# Editing a helical minibinder against a CHC2 zinc finger protein

The target is a CHC2 zinc finger domain-containing protein from Phocaeicola, possibly just one domain of it: MTIDEIKSVSIYQWMQENNYGSGTKRGKNVFYNSPLRSESDPSFVVNTKDNLWHDFGSRDGGNLINLVEKLNPSWSEHQVLSYLENQIREKNLQFNEDYNARIKEEEEEKQQWLEGKCAEREEQLNQEAHCLLQGLHTPEGCSIQSEHLPFHDKCKEE

The starting binder is a three-helix miniprotein of 64 residues: SELDEELADSMDAFLILAGRGYAERAFIYYEKRLMRYAHRSEEARRKVDEVLDRMYEIVKRLRQ

The predicted pose of the binder on its target:
């Protein structure tokens, strides 16, 4: 499994399968007594939309990999990842669909933004070429005479 | 709307955390979280600012 796939595994389900119970669910937030320290008032929150946790008592937070690292501070990164891969398989842990949908939406927004910037750059270059052609009749404008409107669409090469 | 649901969930969680003595920490957390929505539109910004103002008033009262 990739690191990104492990990060997508539901922290909420992981908490249930590791005997932390169901917590106290309030919308997308689930409250637990911190698994990282001793406390009597729940201050550990799993956000099921972002698939992240935050411990308001210690100000720590992160993804599922970070949680396992903090629970097992003597483990190497390799040991943490191997442990999670085995748990995901053995406990049939599922991906968080809200998180995956948000990540996909963010990538689509980035792509649309990049395409928009390429289109703006293309329009700017076309306007500059048009200005150069109109400027052929004035000394201050442009001395270039061209029937060719050159445009190099470098954004589409990606 | 999705933003209205997010604001309601955030306020609810903030109130719980504030009652448990974590008002300032919760405010810092929810300010960062909700500001991501504030950049989507002018209406989103107004809604986020209103909720954050309400949270901050609670923080100030609990500091007394």
């Amino acid at each position: 499994m990739t690191i990104d796939e492990i990060k997508s595994v539901s922290i909420y389900q992981w908490m249930q399968e590791n005997n932390y119970g169901s917590g106290t669910k309030r919308g997308k937030n689930v409250f637990y007594n911190s698994p990282l320290r001793s406390e009597s008032d729940p201050s550990f929150v799993v956000n099921t939309k972002d698939n992240l946790w935050h411990d308001f008592g210690s100000r720590d937070g992160g993804n599922l990999i970070n949680l396992v690292e903090k629970l097992n501070p003597s483990w190497s990164e390799h040991q943490v990842l191997s442990y999670l891969e085995n748990q995901i398989r053995e406990k049939n842990l599922q991906f968080n669909e809200d998180y995956n949908a948000r990540i996909k939406e963010e990538e689509e927004e980035k792509q649309q933004w990049l395409e928009g910037k390429c289109a703006e750059r293309e329009e700017q270059l076309n306007q500059e070429a048009h200005c150069l052609l109109q400027g052929l009749h004035t000394p201050e404008g442009c001395s270039i005479q061209s029937e060719h409107l050159p445009f190099h669409d470098k954004c589409k090469e990606e | 709307s999705e933003l209205d649901e997010e604001l309601a969930d955030s306020m609810d969680a903030f109130l719980i955390l504030a009652g448990r003595g974590y008002a300032e920490r919760a405010f810092i957390y929810y300010e960062k979280r909700l500001m991501r929505y504030a950049h989507r539109s002018e209406e989103a910004r107004r809604k986020v600012d209103e909720v954050l103002d309400r949270m901050y008033e609670i923080v100030k009262r609990l500091r007394q």

The binder's first two helices lie against the target's strands and loops. There the target offers an aromatic patch of Phe31, His54 and Phe56, along with the charged Arg26, Lys49, Asp50 and Arg59. Every structure and outcome here is a computational prediction, and none comes from an assay. Each variant is built on the running best and compared with it.

## E6Q/L17Y

What happens when the first helix trades an acid for an amide and a leucine for a tyrosine?

Predicted affinity falls sharply. In the starting binder, Glu6 forms a salt bridge with target Lys49, and Leu17 rests against target Phe31 and Phe56. Glutamine gives up the charge, while tyrosine brings a ring and a hydroxyl to a nonpolar contact. Either could hurt, but the variant cannot be placed reliably on the target.

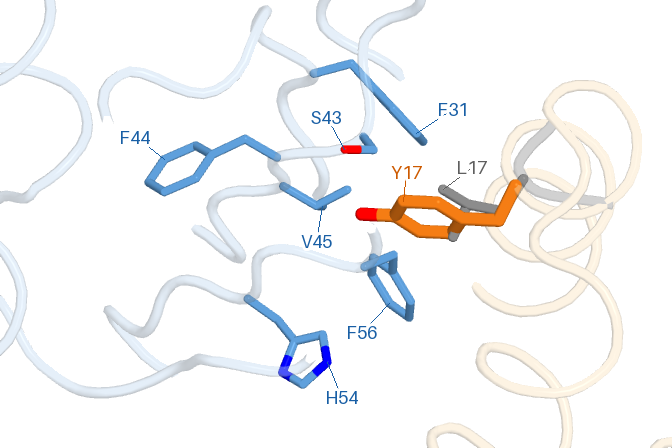
L17Y near target Phe31 and Phe56, overlaid on the earlier pose, with the old side chain gray, the new one orange and target residues blue. Dashes in these pictures mark polar contacts in a single prediction; only those that persist from model to model count as bonds in the text.

## D12F/R36K

How does the binder fare with an aromatic ring at position 12 and a lysine at 36?

Predicted binding is much weaker, and no dependable pose emerges. Binder Asp12 pairs with target Arg26, a salt bridge that phenylalanine cannot make. Binder Arg36 only grazes target Asp50, and lysine keeps its charge. D12F is thus the likelier cause, though it is not tested alone.

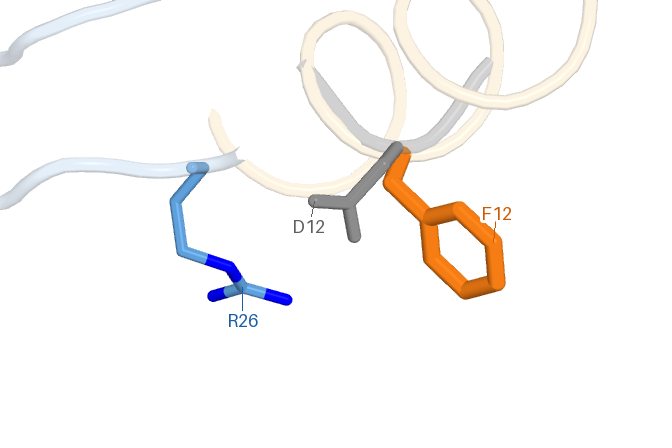
D12F beside target Arg26, overlaid on the earlier pose.

## Y29F

What does removing a hydroxyl from the second helix do?

This edit is computed to be highly unfavorable. Binder Tyr29 lies against target His54 and Phe56, and with phenylalanine the binder's placement becomes uncertain. The hydroxyl may matter, but no hydrogen bond from it to the target is seen, so the contacts leave the loss unexplained.

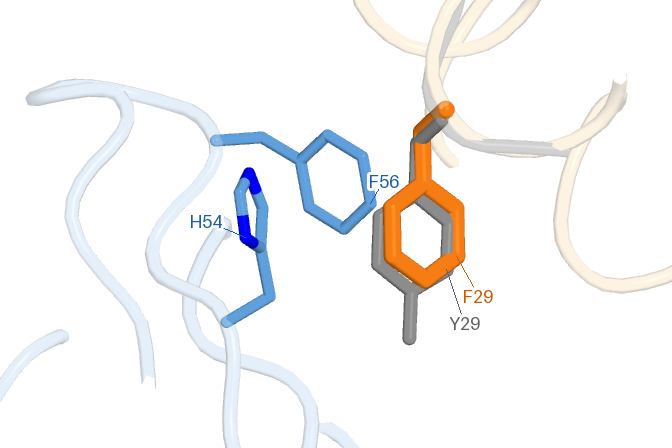
Y29F with target His54 and Phe56, overlaid on the earlier pose.

## A13V/E31L

What comes of making positions 13 and 31 more hydrophobic?

Predicted affinity rises, and this variant becomes the running best. Binder Ala13 touches target Phe31, whereas the branched valine also reaches Asn29, plausibly filling spare room. Binder position 31 has no consistent target contact here as either glutamate or leucine.

The pose shifts too. Binder Asp9 loses its hydrogen bond to the backbone of target Lys28, binder Arg20 stops packing against target Pro42, and binder Glu2 nears the like-charged target Glu105. The gain belongs to the pair, and both edits are carried forward.

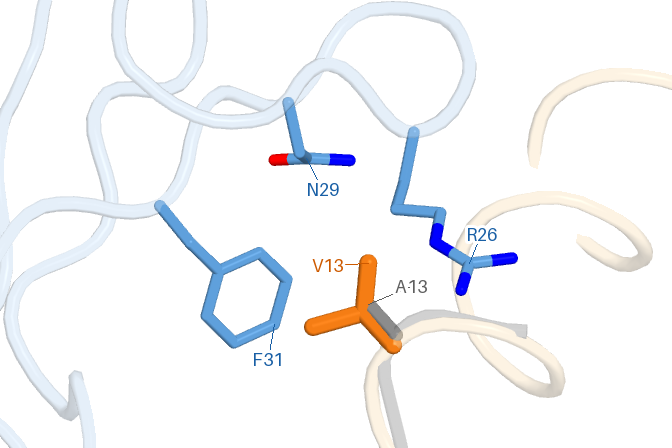
A13V with target Arg26, Asn29 and Phe31.

## E6P/R25M

How do a proline in the first helix and a methionine in the second work out?

Predicted affinity drops steeply, with no trustworthy pose. Proline removes binder Glu6's charge pairing with target Lys49 and tends to disrupt helices. Binder Arg25, though close to the like-charged target Arg59, packs against it and Phe56 and hydrogen-bonds to the backbone of Phe56 and Gly57. Methionine's side chain cannot donate such bonds, so both edits are suspect.

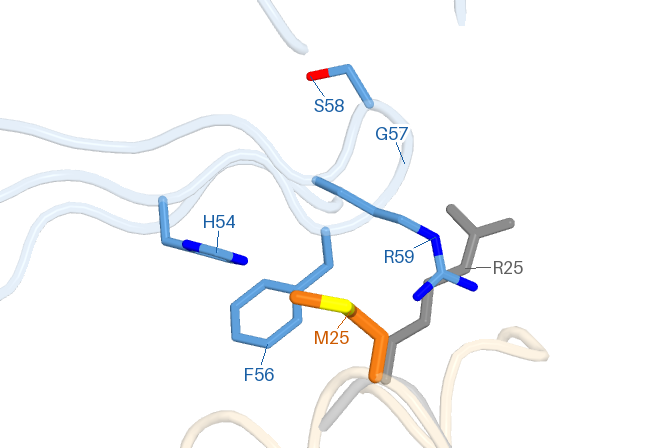
R25M near target Phe56, Gly57 and Arg59.

## D12Q/Y29K

What if position 12 becomes a neutral amide and position 29 a lysine?

The pair is computed to be strongly unfavorable. Binder Gln12 still touches target Arg26, but without the salt bridge. Binder Lys29 keeps contact with target Phe56 and loses His54. The pose shifts, and binder Glu2 leaves target Glu105. A lost charge pair and a flexible chain in place of a flat ring could each contribute.

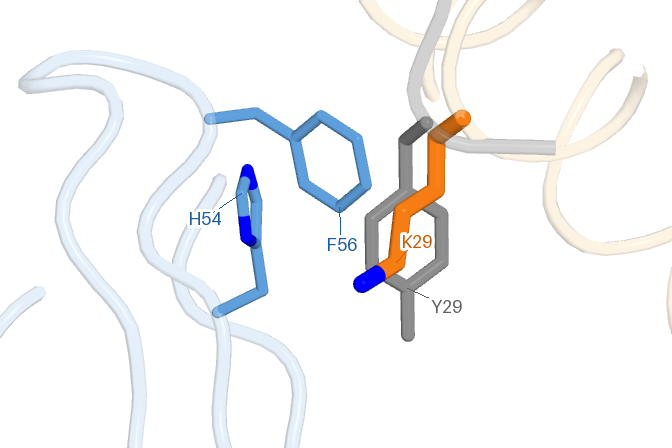
Y29K with target His54 and Phe56.

## R33K

Does it matter which basic residue sits at position 33?

Predicted binding is stronger with lysine, so R33K joins the running best. Both side chains form a salt bridge from the second helix to target Asp50, while elsewhere binder Arg25 stops packing against target Phe56. Lysine's smaller charged tip may fit this loop better, but the contacts do not show why it wins.

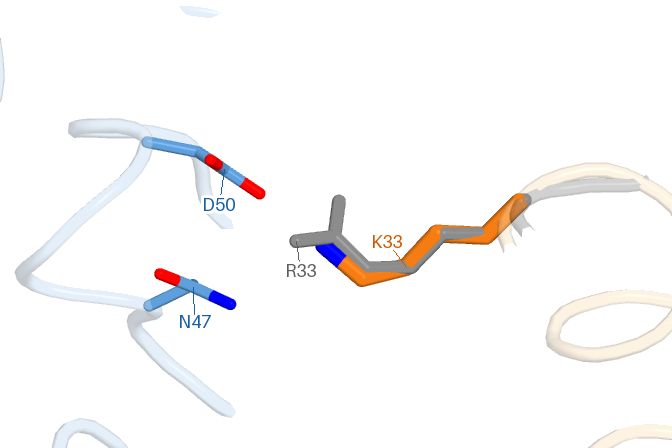
R33K with target Asn47 and Asp50, the old binder overlaid on the new pose.

## K60H

What is the effect of a histidine at position 60, in the third helix?

Predicted affinity falls. Binder Lys60 brushes target Leu136, while the shorter histidine holds no lasting contact. The pose moves, and binder Asp12 loses its salt bridge with target Arg26. That distant change may cost more than the faint local contact.

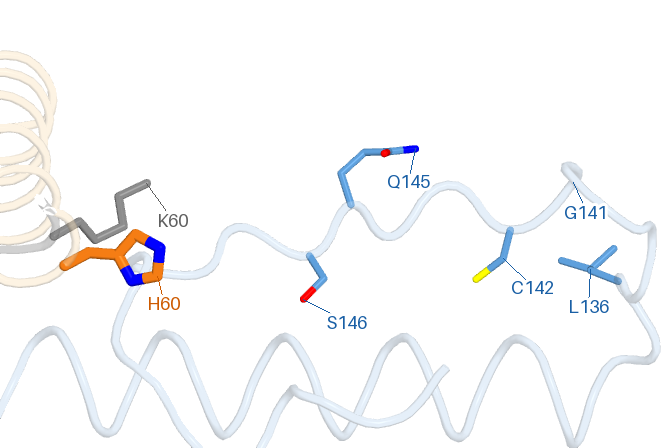
K60H near target Leu136, Gln145 and Ser146.

## E57R

How does the complex respond to a charge reversal at position 57?

Predicted binding is essentially unchanged, and the edit is not kept. Binder Glu57 skims target Ser146, and arginine finds no regular partner. Binder Glu6 also comes near the like-charged target Asp50. Position 57 probably contributes too little contact for its charge to count.

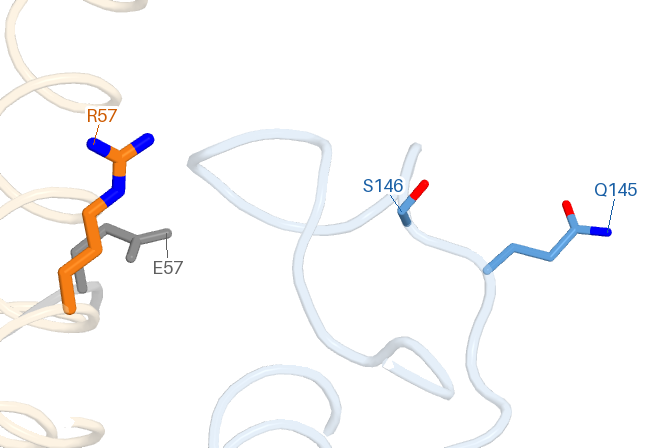
E57R near target Gln145 and Ser146.

## E24A/R40H

What follows from shortening two charged side chains on the second helix?

Predicted binding weakens greatly. In the running best, binder Glu24 leans on target Leu133 and binder Arg40 forms a salt bridge with target Glu109, both in helical parts of the target. Alanine and histidine keep neither contact, and the pose shifts. Alanine probably lacks the reach, and the mostly uncharged histidine is a poor partner for an acid.

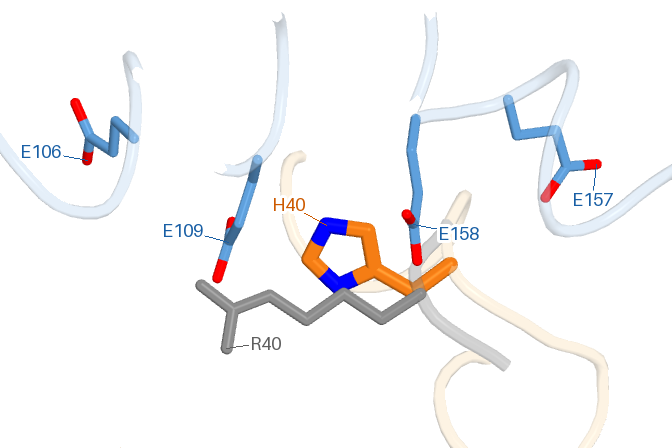
R40H near target Glu106 and Glu109.

## D53Y

How does a tyrosine do in place of the third helix's Asp53?

The change is computed to be very unfavorable. Binder Asp53 lightly touches target Glu147 and Leu149, and the larger tyrosine settles against nothing. Binder Glu6 approaches target Asp50, but that also happens with E57R at no clear cost. The contacts do not account for so large a drop.

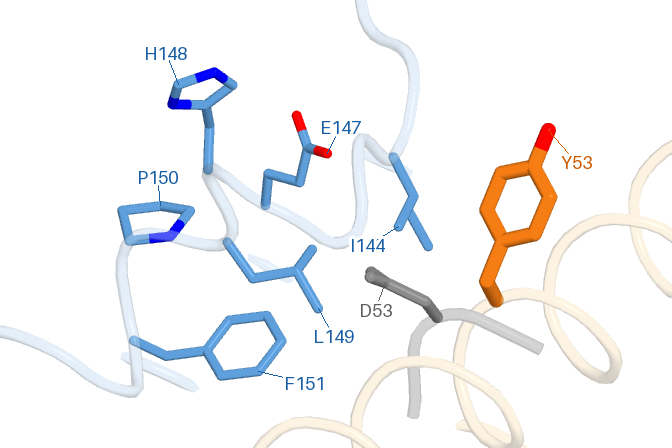
D53Y near target Glu147, Leu149 and Phe151.

## E24S

What happens when position 24 alone becomes a serine?

Predicted affinity falls a long way. Binder Ser24 loses the contact with target Leu133, and the binder adopts a different pose. Since alanine also loses this contact, glutamate's length may be what counts, its methylene groups offering the leucine a nonpolar surface.

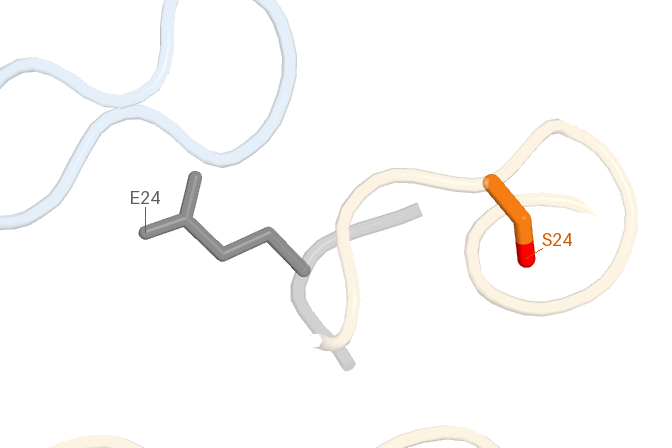
E24S, with the old binder overlaid on the new pose and no target residue near enough to draw.

## R40P

What does a proline do at position 40?

Predicted binding is weaker. The binder's salt bridge to target Glu109 disappears and the pose shifts. Proline may also disturb the end of the second helix, but histidine loses the same bridge, suggesting that a long, positive side chain suits this spot.

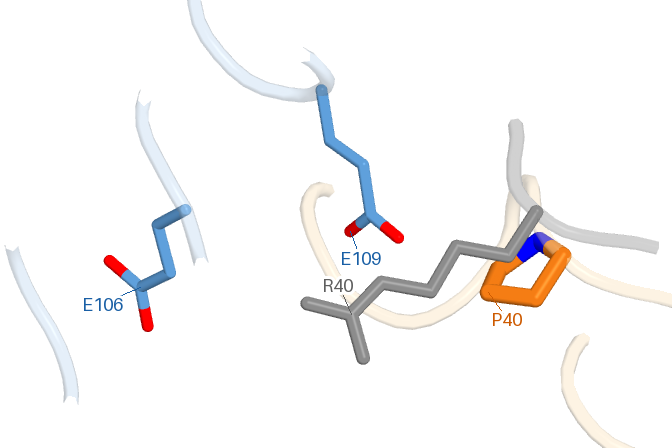
R40P near target Glu106 and Glu109.

## I28L

How does an isomer swap at position 28 turn out?

The swap is computed to be unfavorable. Binder Ile28 and its leucine replacement both sit against target Leu133, so the contacts offer no explanation. Isoleucine branches closer to the backbone, and that shape may fit more snugly.

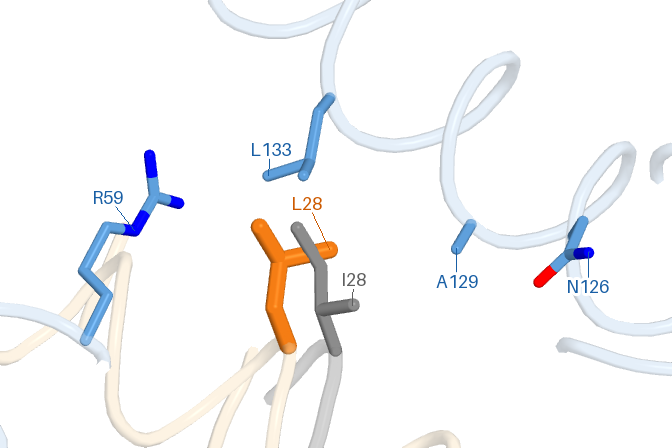
I28L with target Asn126, Ala129 and Leu133.

## Q64Y

What is the result of ending the binder with a tyrosine?

Predicted affinity falls markedly. Neither glutamine nor tyrosine at this terminal position keeps in touch with the target. Yet the pose shifts and binder Asp12 loses its salt bridge with target Arg26. The effect appears indirect, and its origin is unclear.

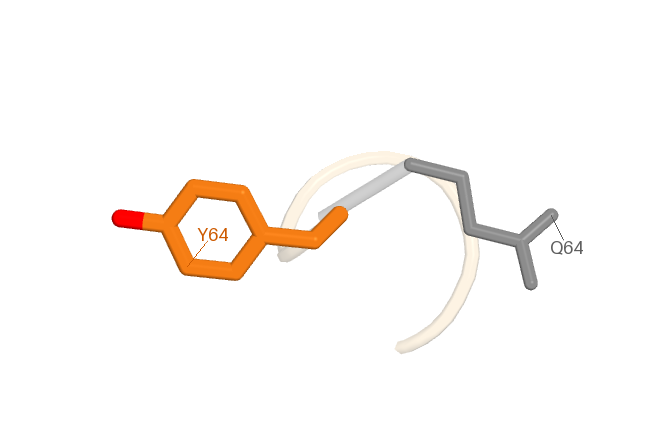
Q64Y, with the old binder overlaid on the new pose and no target residue near enough to draw.

## D9H/L17F

How does the first helix fare with rings at positions 9 and 17?

Predicted binding is far weaker, and the binder has no reliable placement. In the running best, Asp9 only brushes target Gly27, Lys28 and Asn29, while Leu17 nestles against target Phe31 and Phe56. Like tyrosine, phenylalanine may be too bulky there, although the histidine could share the blame.

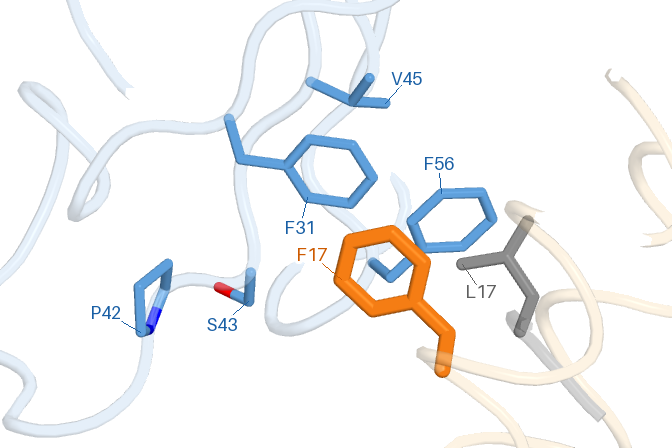
L17F with target Phe31, Val45 and Phe56.

## L17W/K60L

What about tryptophan at position 17 together with leucine at 60?

Together they are computed to be highly unfavorable. Binder Trp17 retains target Phe31 and Phe56 and adds Pro42, Ser43 and Val45, while binder Leu60 loses the light touch on target Leu136.

In the shifted pose, binder Asp9 hydrogen-bonds to target Asn29 and binder Arg25 regains its packing on target Phe56. However, the binder's Asp12 loses its bridge to Arg26, and its Arg20 no longer rests on target Asp41. The big ring may displace the helix, but K60H alone also breaks that bridge, so the cause stays open.

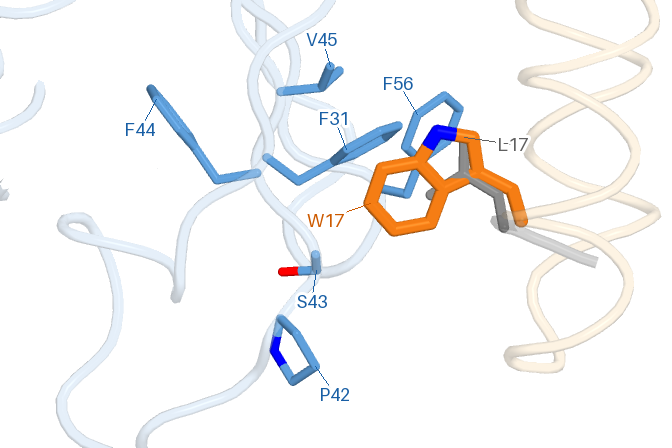
L17W with target Phe31, Pro42, Ser43, Val45 and Phe56.

## K33T

What changes when position 33 is short and uncharged?

Predicted affinity goes down. Binder Thr33 cannot form the salt bridge to target Asp50, and binder Arg36 takes it over as the pose shifts. Binder Glu2 moves off target Glu105 but also loses its bridge to target Lys49. The substitute pairing apparently does not make up for these losses.

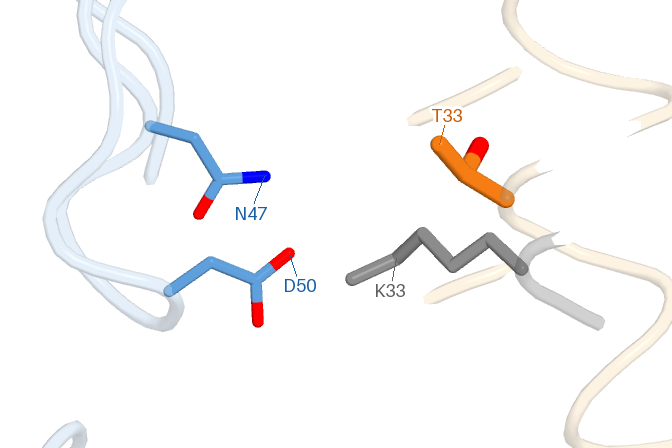
K33T with target Asn47 and Asp50.

## V13L

How does one more carbon at position 13 affect the design?

Predicted binding becomes much weaker. Binder Leu13 touches target Asn29 and Phe31 just as valine does, but the pose shifts, taking binder Ala26 off target Phe56 and binder Glu2 away from target Glu105. The longer side chain probably overfills the space and nudges the binder out of position.

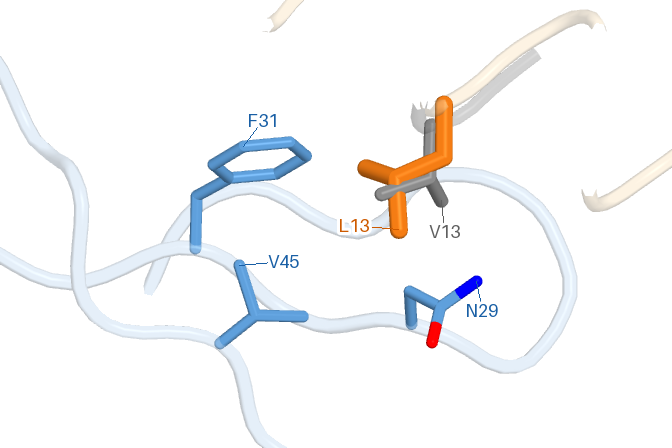
V13L with target Asn29, Phe31 and Val45.

## The final design

The best design overall carries A13V/E31L/R33K: SELDEELADSMDVFLILAGRGYAERAFIYYLKKLMRYAHRSEEARRKVDEVLDRMYEIVKRLRQ

Its predicted binding is much stronger than that of the start, and its interface is modelled with confidence. In this model binder Leu31 packs against target Ala129, a contact that is not steady when the edit first appears.

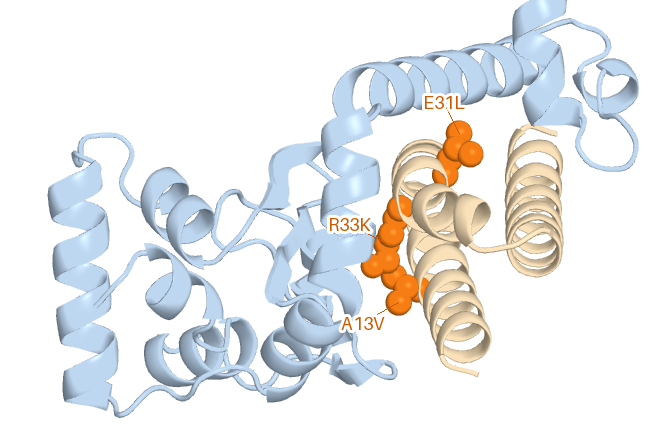
The whole final complex, with the target pale blue, the binder pale orange and side chains that differ from the start as orange spheres.

## What does this target want from a binder?

The predictions favor a close fit to target Phe31 and Phe56, with valine at binder position 13, leucine at 17 and tyrosine at 29, supported by Ile16, Tyr22 and Ala26. Against the target's helices they favor a long side chain at 24 and isoleucine at 28, both on Leu133. Binder Phe27, Leu31, Met35, Tyr56 and Val59 extend this nonpolar surface, though none is tested alone.

Around the packing, the favored design pairs opposite charges: binder Glu2 with target Lys49, Asp12 with Arg26, Lys33 with Asp50, and Arg40 with Glu109. Binder Arg20 and Arg25 add hydrogen bonds to the target's backbone.

The predictions disfavor leucine at 13, short side chains at 24, and loss of positive charge at 33 or 40. Every variant with an aromatic ring at 17 or without the acid at 12 also does poorly, though always alongside another edit. Even conservative swaps at 28 and 29, or edits at the scarcely engaged positions 53, 60 and 64, lower predicted affinity, so a small or peripheral change still needs checking against the whole pose.